Substitutions in a nanobody against a DUF4258 domain-containing protein

The target is a DUF4258 domain-containing protein from Betaproteobacteria: MSKITGIKPTPRQAMEWVKEVGNGKRRLVFSEPAEVRMKHRHIGRRQVLETLKNGLVSEPLHMDAHGDWRCNLSWFHAGARLTVGVIFRLAEAPEGREGAEDRESGALAVVATVVEG

The starting nanobody, numbered sequentially like the target, is: QVQLQESGGGLVQAGGSLRLSCAASGSTISDLTVGWYRQAPGKEREFVAAILTSGITVYRDSVKGRFTISRDNAKNTVYLQMNSLKPEDTAVYYCAALDPGKSGDKFYWGQGTQVTVSS

All structures and binding outcomes here are computed predictions rather than measurements.

The nanobody's Leu52, in CDR2, rests against target Met15 and Val57. Does Leu52→Tyr compromise binding relative to the starting design?

Prediction: Yes, it does. Tyrosine reaches the same partners, but nanobody Thr33 loses its hydrogen bond to the backbone of target Val57. The larger ring may fit awkwardly here. Leucine stays.

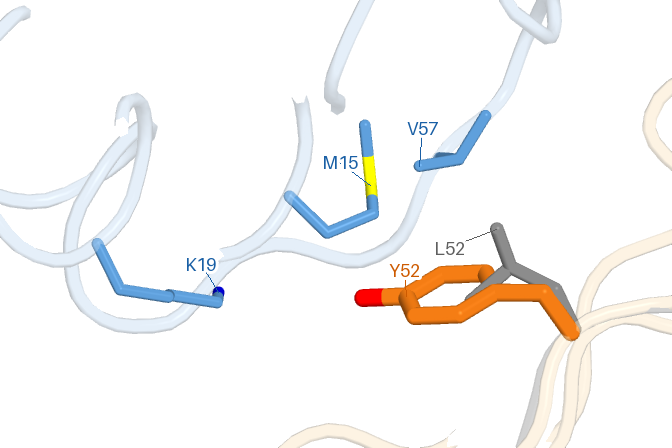
Leu52→Tyr beside target Met15, Lys19 and Val57, with the old side chain gray, the new one orange and target residues blue. Only one of the repeated predictions is pictured each time, with dashes for its possible hydrogen bonds; the text goes by what most predictions agree on, which may be fewer bonds.

Phe107, in the nanobody's CDR3, nestles among target Leu56, Ser74, Trp75 and Phe76. Is binding preserved with Phe107→Met?

Prediction: No, it is greatly reduced, and no reliable bound structure emerges. A flexible methionine probably cannot replace a flat ring against this aromatic patch.

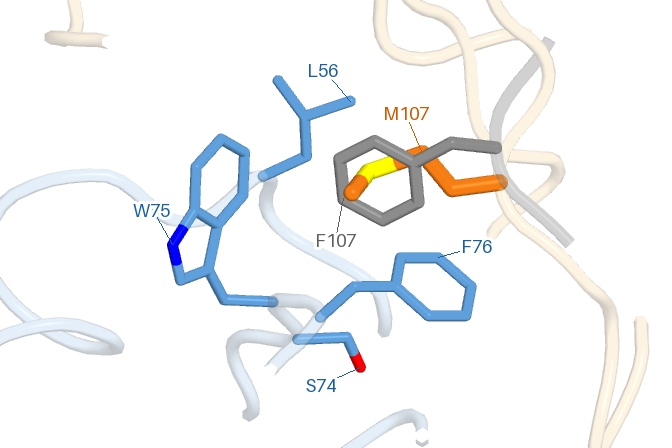
Phe107→Met beside target Leu56, Ser74, Trp75 and Phe76.

Nanobody Gly101, also in CDR3, has no lasting contact with the target. Is Gly101→Ser bad news for binding?

Prediction: No, it is roughly neutral. Serine finds no steady partner either, and the starting design remains the current lead.

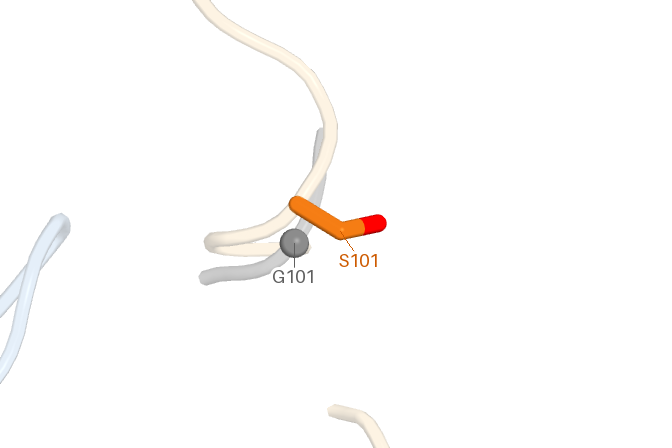
Gly101→Ser, with no target residue near enough to draw.

Nanobody Leu52 touches target Met15 and Val57, and Pro100 meets target Ser58, while Ala97 and Lys106 graze target Leu56 and Arg81, respectively. How would you characterise binding after Leu52→Val, Ala97→Tyr, Pro100→Tyr and Lys106→Arg?

Prediction: Severely impaired, with no trustworthy placement on the target. Two new tyrosines may crowd CDR3, but no single substitution can be blamed.

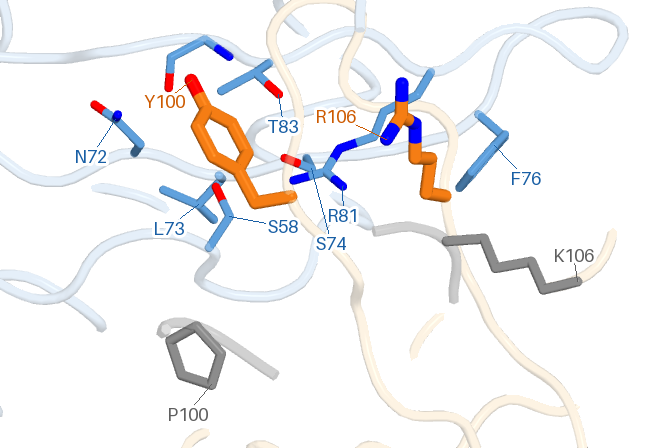
Pro100→Tyr and Lys106→Arg, overlaid on the earlier pose near target Ser58, Ser74, Phe76 and Arg81.

Asp105, in the nanobody's CDR3, makes a backbone hydrogen bond to target Arg81. Does Asp105→Pro compromise binding?

Prediction: No, it improves it, and this variant becomes the current lead. Proline keeps the bond and adds packing against target Ser58 and Ser74. Its ring may steady the loop while covering more surface, and a negative charge appears unnecessary here.

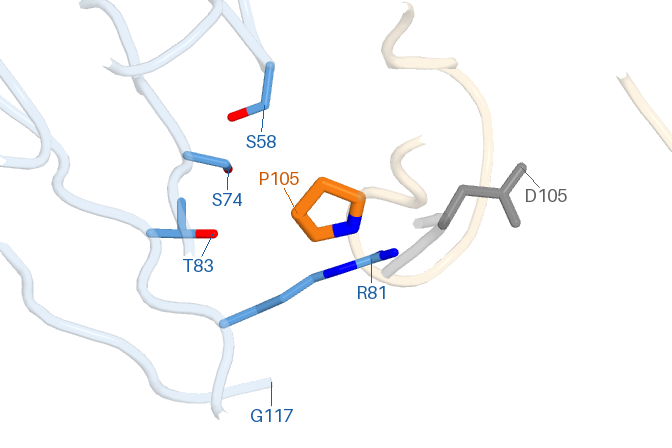
Asp105→Pro beside target Ser58, Ser74, Arg81 and Thr83.

With Pro105 in place, nanobody Leu52 still lies against target Met15 and Val57. Is binding preserved with Leu52→Tyr?

Prediction: No, it is reduced, so leucine stays. Tyrosine keeps both partners, and target Arg12 even gains packing from nanobody Ile56 and a backbone hydrogen bond from nanobody Thr57. These contacts do not explain the decline.

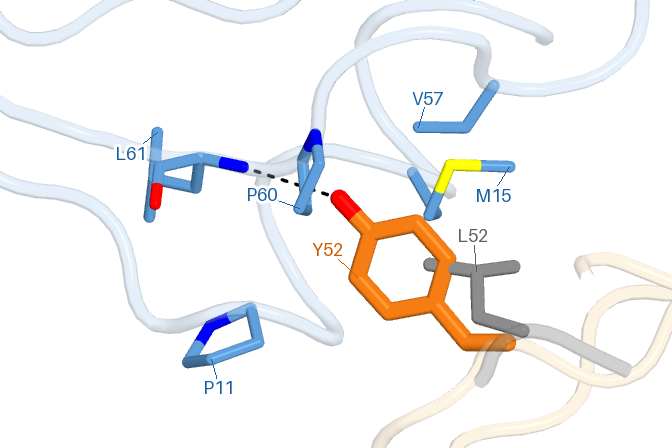
Leu52→Tyr beside target Pro11, Met15, Val57 and Pro60.

Nanobody Thr33, in CDR1, touches target Leu56 and hydrogen-bonds to the target's Val57 backbone. Leu52 meets target Met15 and Val57, while the nanobody's Gly101 and Gly104 lack steady partners. Are Thr33→Asn, Leu52→Tyr, Gly101→Ser and Gly104→Asn together bad news?

Prediction: No, good news: binding rises, and all four enter the current lead. Asn33 keeps the hydrogen bond, Tyr52 keeps both partners, and Asn104 adds a backbone hydrogen bond to target Arg81. Nanobody Ile56 gains contact with target Arg12, although positions 33 and 37 lose their packing on target Leu56, and Pro105 leaves target Ser74. The new bond may help, or Asn33 may accommodate the tyrosine, but this step cannot separate the effects.

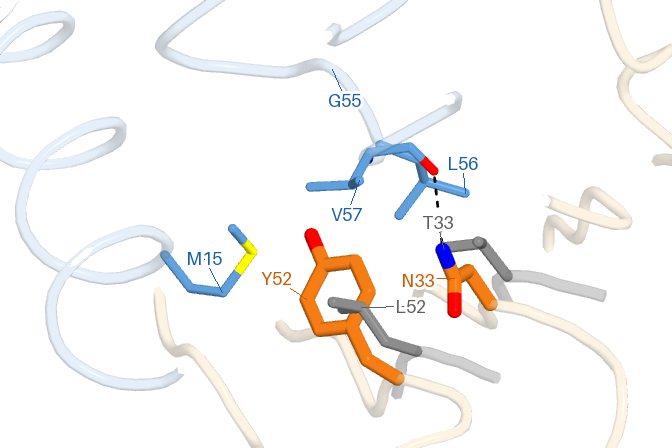
Leu52→Tyr and Thr33→Asn beside target Met15, Gly55, Leu56 and Val57.

In this new setting, nanobody Phe107 still contacts target Leu56, Ser74, Trp75 and Phe76. How would you describe the outcome of Phe107→Met?

Prediction: Impaired binding. Methionine reaches the hydrophobic partners but misses target Ser74, suggesting that it fills the site less completely. Phenylalanine stays.

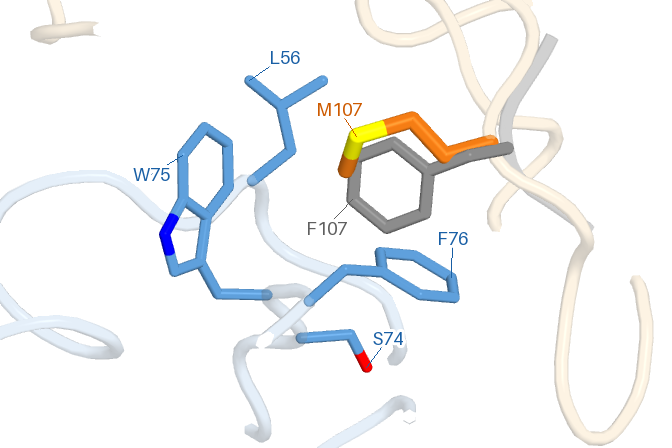
Phe107→Met among target Leu56, Ser74, Trp75 and Phe76.

Val58, in the nanobody's CDR2, leans on Met15 and Lys19 of a target helix. Does Val58→Asn compromise binding?

Prediction: No, it is an improvement, and Asn58 joins the current lead. It packs only against target Lys19, while nanobody Asn104 now hydrogen-bonds to target Arg81, apparently through its side chain. A small, neutral amide may suit the charged surroundings of target Glu16 and Lys19.

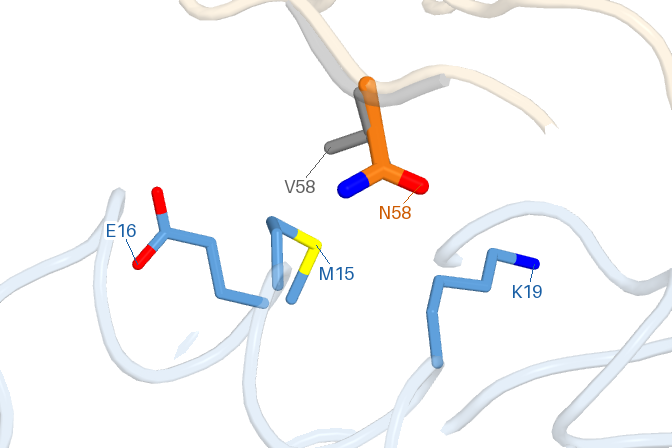
Val58→Asn beside target Met15, Glu16 and Lys19.

Nanobody Tyr52 touches target Met15 and Val57, Ile56 covers target Pro11 and Arg12, Asn58 meets target Lys19, and Pro105 engages target Ser58 and Arg81. Is binding preserved with Tyr52→Phe, Ile56→Tyr, Asn58→Arg and Pro105→Glu?

Prediction: No, it falls sharply, and the bound arrangement becomes uncertain. Arginine near a target lysine and the loss of proline's rigidity are plausible causes, neither tested alone here.

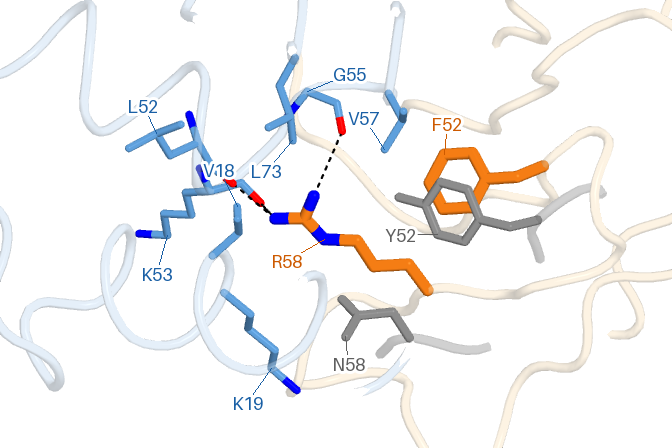
Asn58→Arg and Tyr52→Phe near target Val18, Lys19, Lys53 and Val57.

Nanobody Ile56 and Asn58 have those same helix contacts, Pro100 brushes target Ser58 and Pro60, and Phe107 occupies the aromatic patch. Are Ile56→Leu, Asn58→Tyr, Pro100→Leu and Phe107→Met bad news?

Prediction: Yes, binding suffers badly. The new leucine at 56 keeps its predecessor's partners, Tyr58 reaches target Glu16 and Lys19, and Leu100 packs against target Ser58, which Pro105 no longer does. Met107 again misses target Ser74 and, given its history, is a likely contributor.

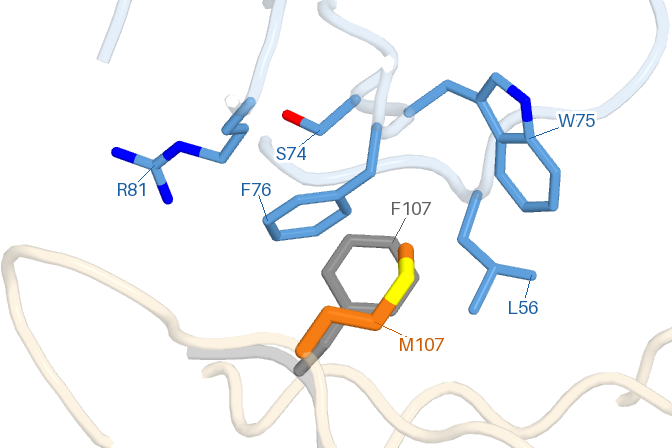
Phe107→Met near target Leu56, Ser74, Trp75, Phe76 and Arg81.

What is the outcome of Phe107→Met alone in the current lead, where the ring lies against target Leu56, Ser74, Trp75 and Phe76?

Prediction: Severely impaired binding. Contact with target Ser74 goes, nanobody Ile56 loses target Arg12, and Asn104 reverts to a backbone bond with target Arg81. The ring may therefore help seat the wider interface.

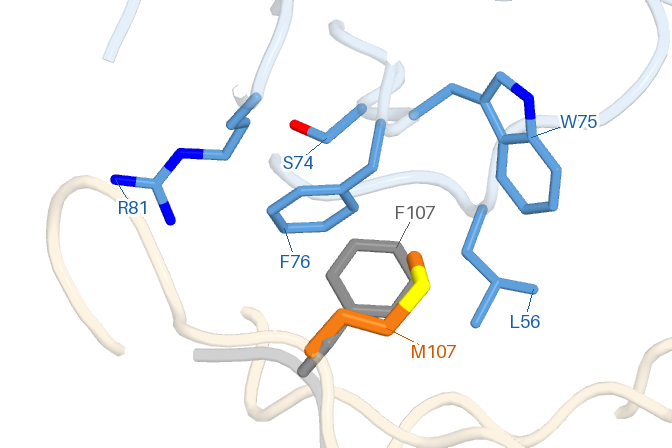
Phe107→Met beside target Leu56, Ser74, Trp75, Phe76 and Arg81.

Nanobody Asn33 bonds to the target's Val57 backbone, Tyr52 meets target Met15 and Val57, Asn58 touches target Lys19, and Phe107 covers the aromatic patch. Do Asn33→Ile, Tyr52→Trp, Asn58→Asp and Phe107→Gln compromise binding?

Prediction: Yes, heavily, leaving no dependable model of the complex. Isoleucine's side chain cannot hydrogen-bond, and glutamine brings a polar group to a hydrophobic surface. Either could contribute, as could the other substitutions.

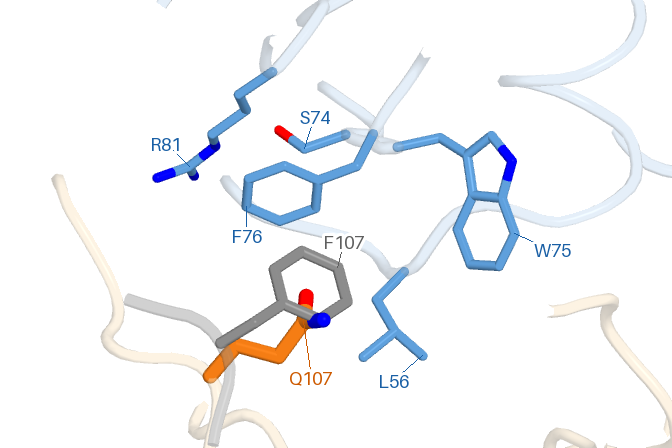
Phe107→Gln beside target Leu56, Ser74, Trp75, Phe76 and Arg81.

Leu32, in the nanobody's CDR1, has no consistent target partner. Is binding preserved with Leu32→Tyr?

Prediction: Yes, essentially preserved, probably because tyrosine also stays out of the interface. The current lead keeps leucine.

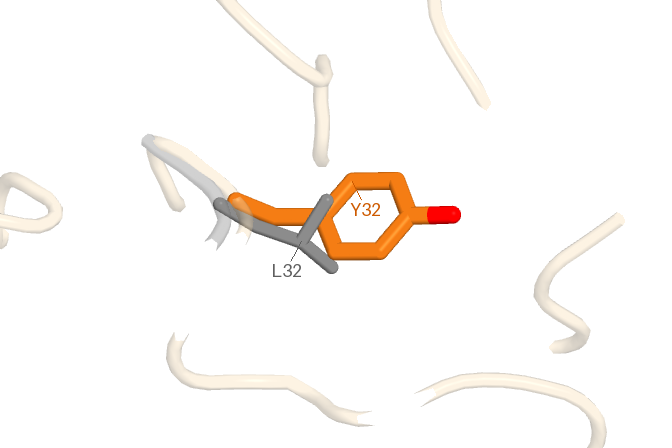
Leu32→Tyr, with no target residue close enough to show.

Nanobody Thr28 lacks a steady partner, Tyr52 touches target Met15 and Val57, Ile56 meets target Pro11 and Arg12, and Pro100 skims target Ser58 and Pro60. Are Thr28→Ser, Tyr52→Leu, Ile56→Thr and Pro100→Leu bad news?

Prediction: Yes, binding suffers greatly, and the nanobody cannot be placed with confidence. Smaller side chains at 52 and 56 may loosen CDR2's packing, though there are no reliable contacts to confirm it.

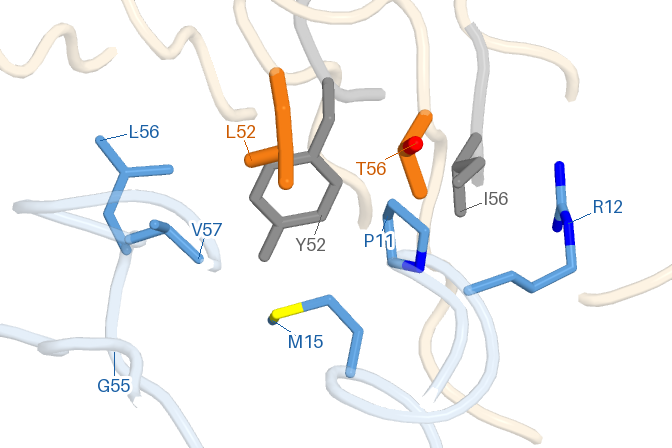
Tyr52→Leu and Ile56→Thr near target Pro11, Arg12, Met15 and Val57.

Nanobody Asn104 and Pro105 hydrogen-bond to target Arg81, which Lys106 only grazes. Pro105 also touches target Ser58, and Phe107 sits on the aromatic patch. How would you characterise binding after Asn104→Ser, Pro105→Thr, Lys106→Pro and Phe107→Met?

Prediction: Greatly impaired. Ser104 hardly reaches target Arg81, Thr105 keeps only the backbone bond, Pro106 has no steady partner, and Met107 retains just target Leu56 and Trp75. Nanobody Asn58 gains target Met15, but the losses along CDR3 probably outweigh that.

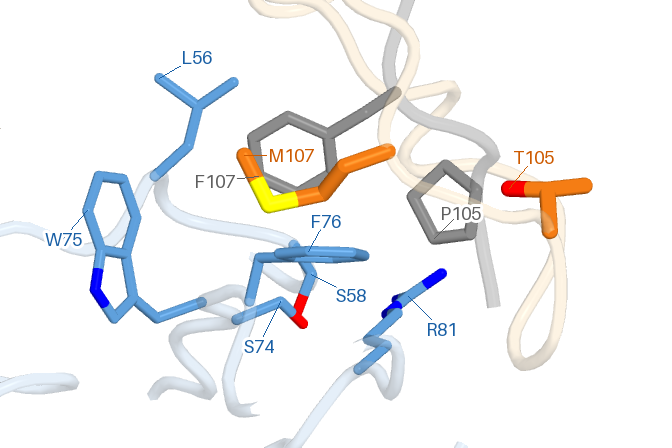
Phe107→Met and Pro105→Thr near target Leu56, Ser58, Ser74, Trp75, Phe76 and Arg81.

The best design overall carries Thr33→Asn, Leu52→Tyr, Val58→Asn, Gly101→Ser, Gly104→Asn and Asp105→Pro. Its interface is confidently modelled, and it is predicted to bind far better than the start: QVQLQESGGGLVQAGGSLRLSCAASGSTISDLNVGWYRQAPGKEREFVAAIYTSGITNYRDSVKGRFTISRDNAKNTVYLQMNSLKPEDTAVYYCAALDPSKSNPKFYWGQGTQVTVSS

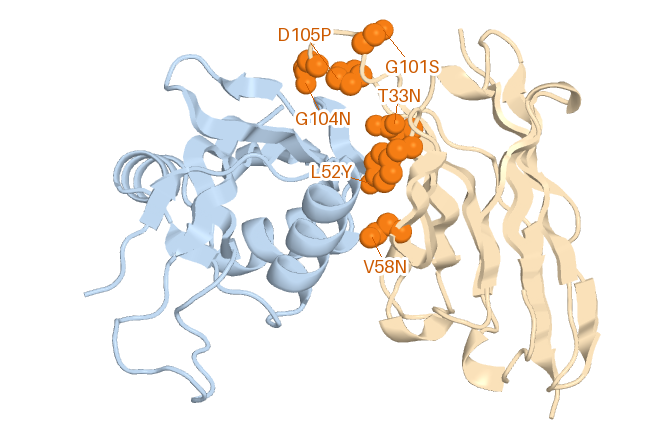
The final complex, with the target pale blue, the nanobody pale orange and the substituted side chains as orange spheres.

So what does this target want from a binder? The predictions most clearly favor phenylalanine at nanobody position 107, against target Leu56, Ser74, Trp75 and Phe76. They also favor proline at 105, whose backbone bonds to target Arg81, and a small, neutral asparagine at 58, beside target Lys19. Nanobody Asn33 and Asn104 supply hydrogen bonds and Tyr52 supplies packing, but they are favored only as a group that includes Ser101.

The modelled interface also rests on unchanged nanobody residues. Hydrophobic Ile56 covers target Pro11 and Arg12, and Leu98 lies along target residues 56 to 58. In the framework, never varied here, Tyr37 and Trp109 meet target Trp75, Phe47 meets target Lys19 and Asn54, and Asp61 forms a salt bridge with target Lys25.

The predictions argue against giving up the ring at 107, introducing Tyr52 by itself, or replacing several of the best design's contact residues at once. They offer little reward for the lone substitutions tried at 32 and 101, which make no steady contact with the target.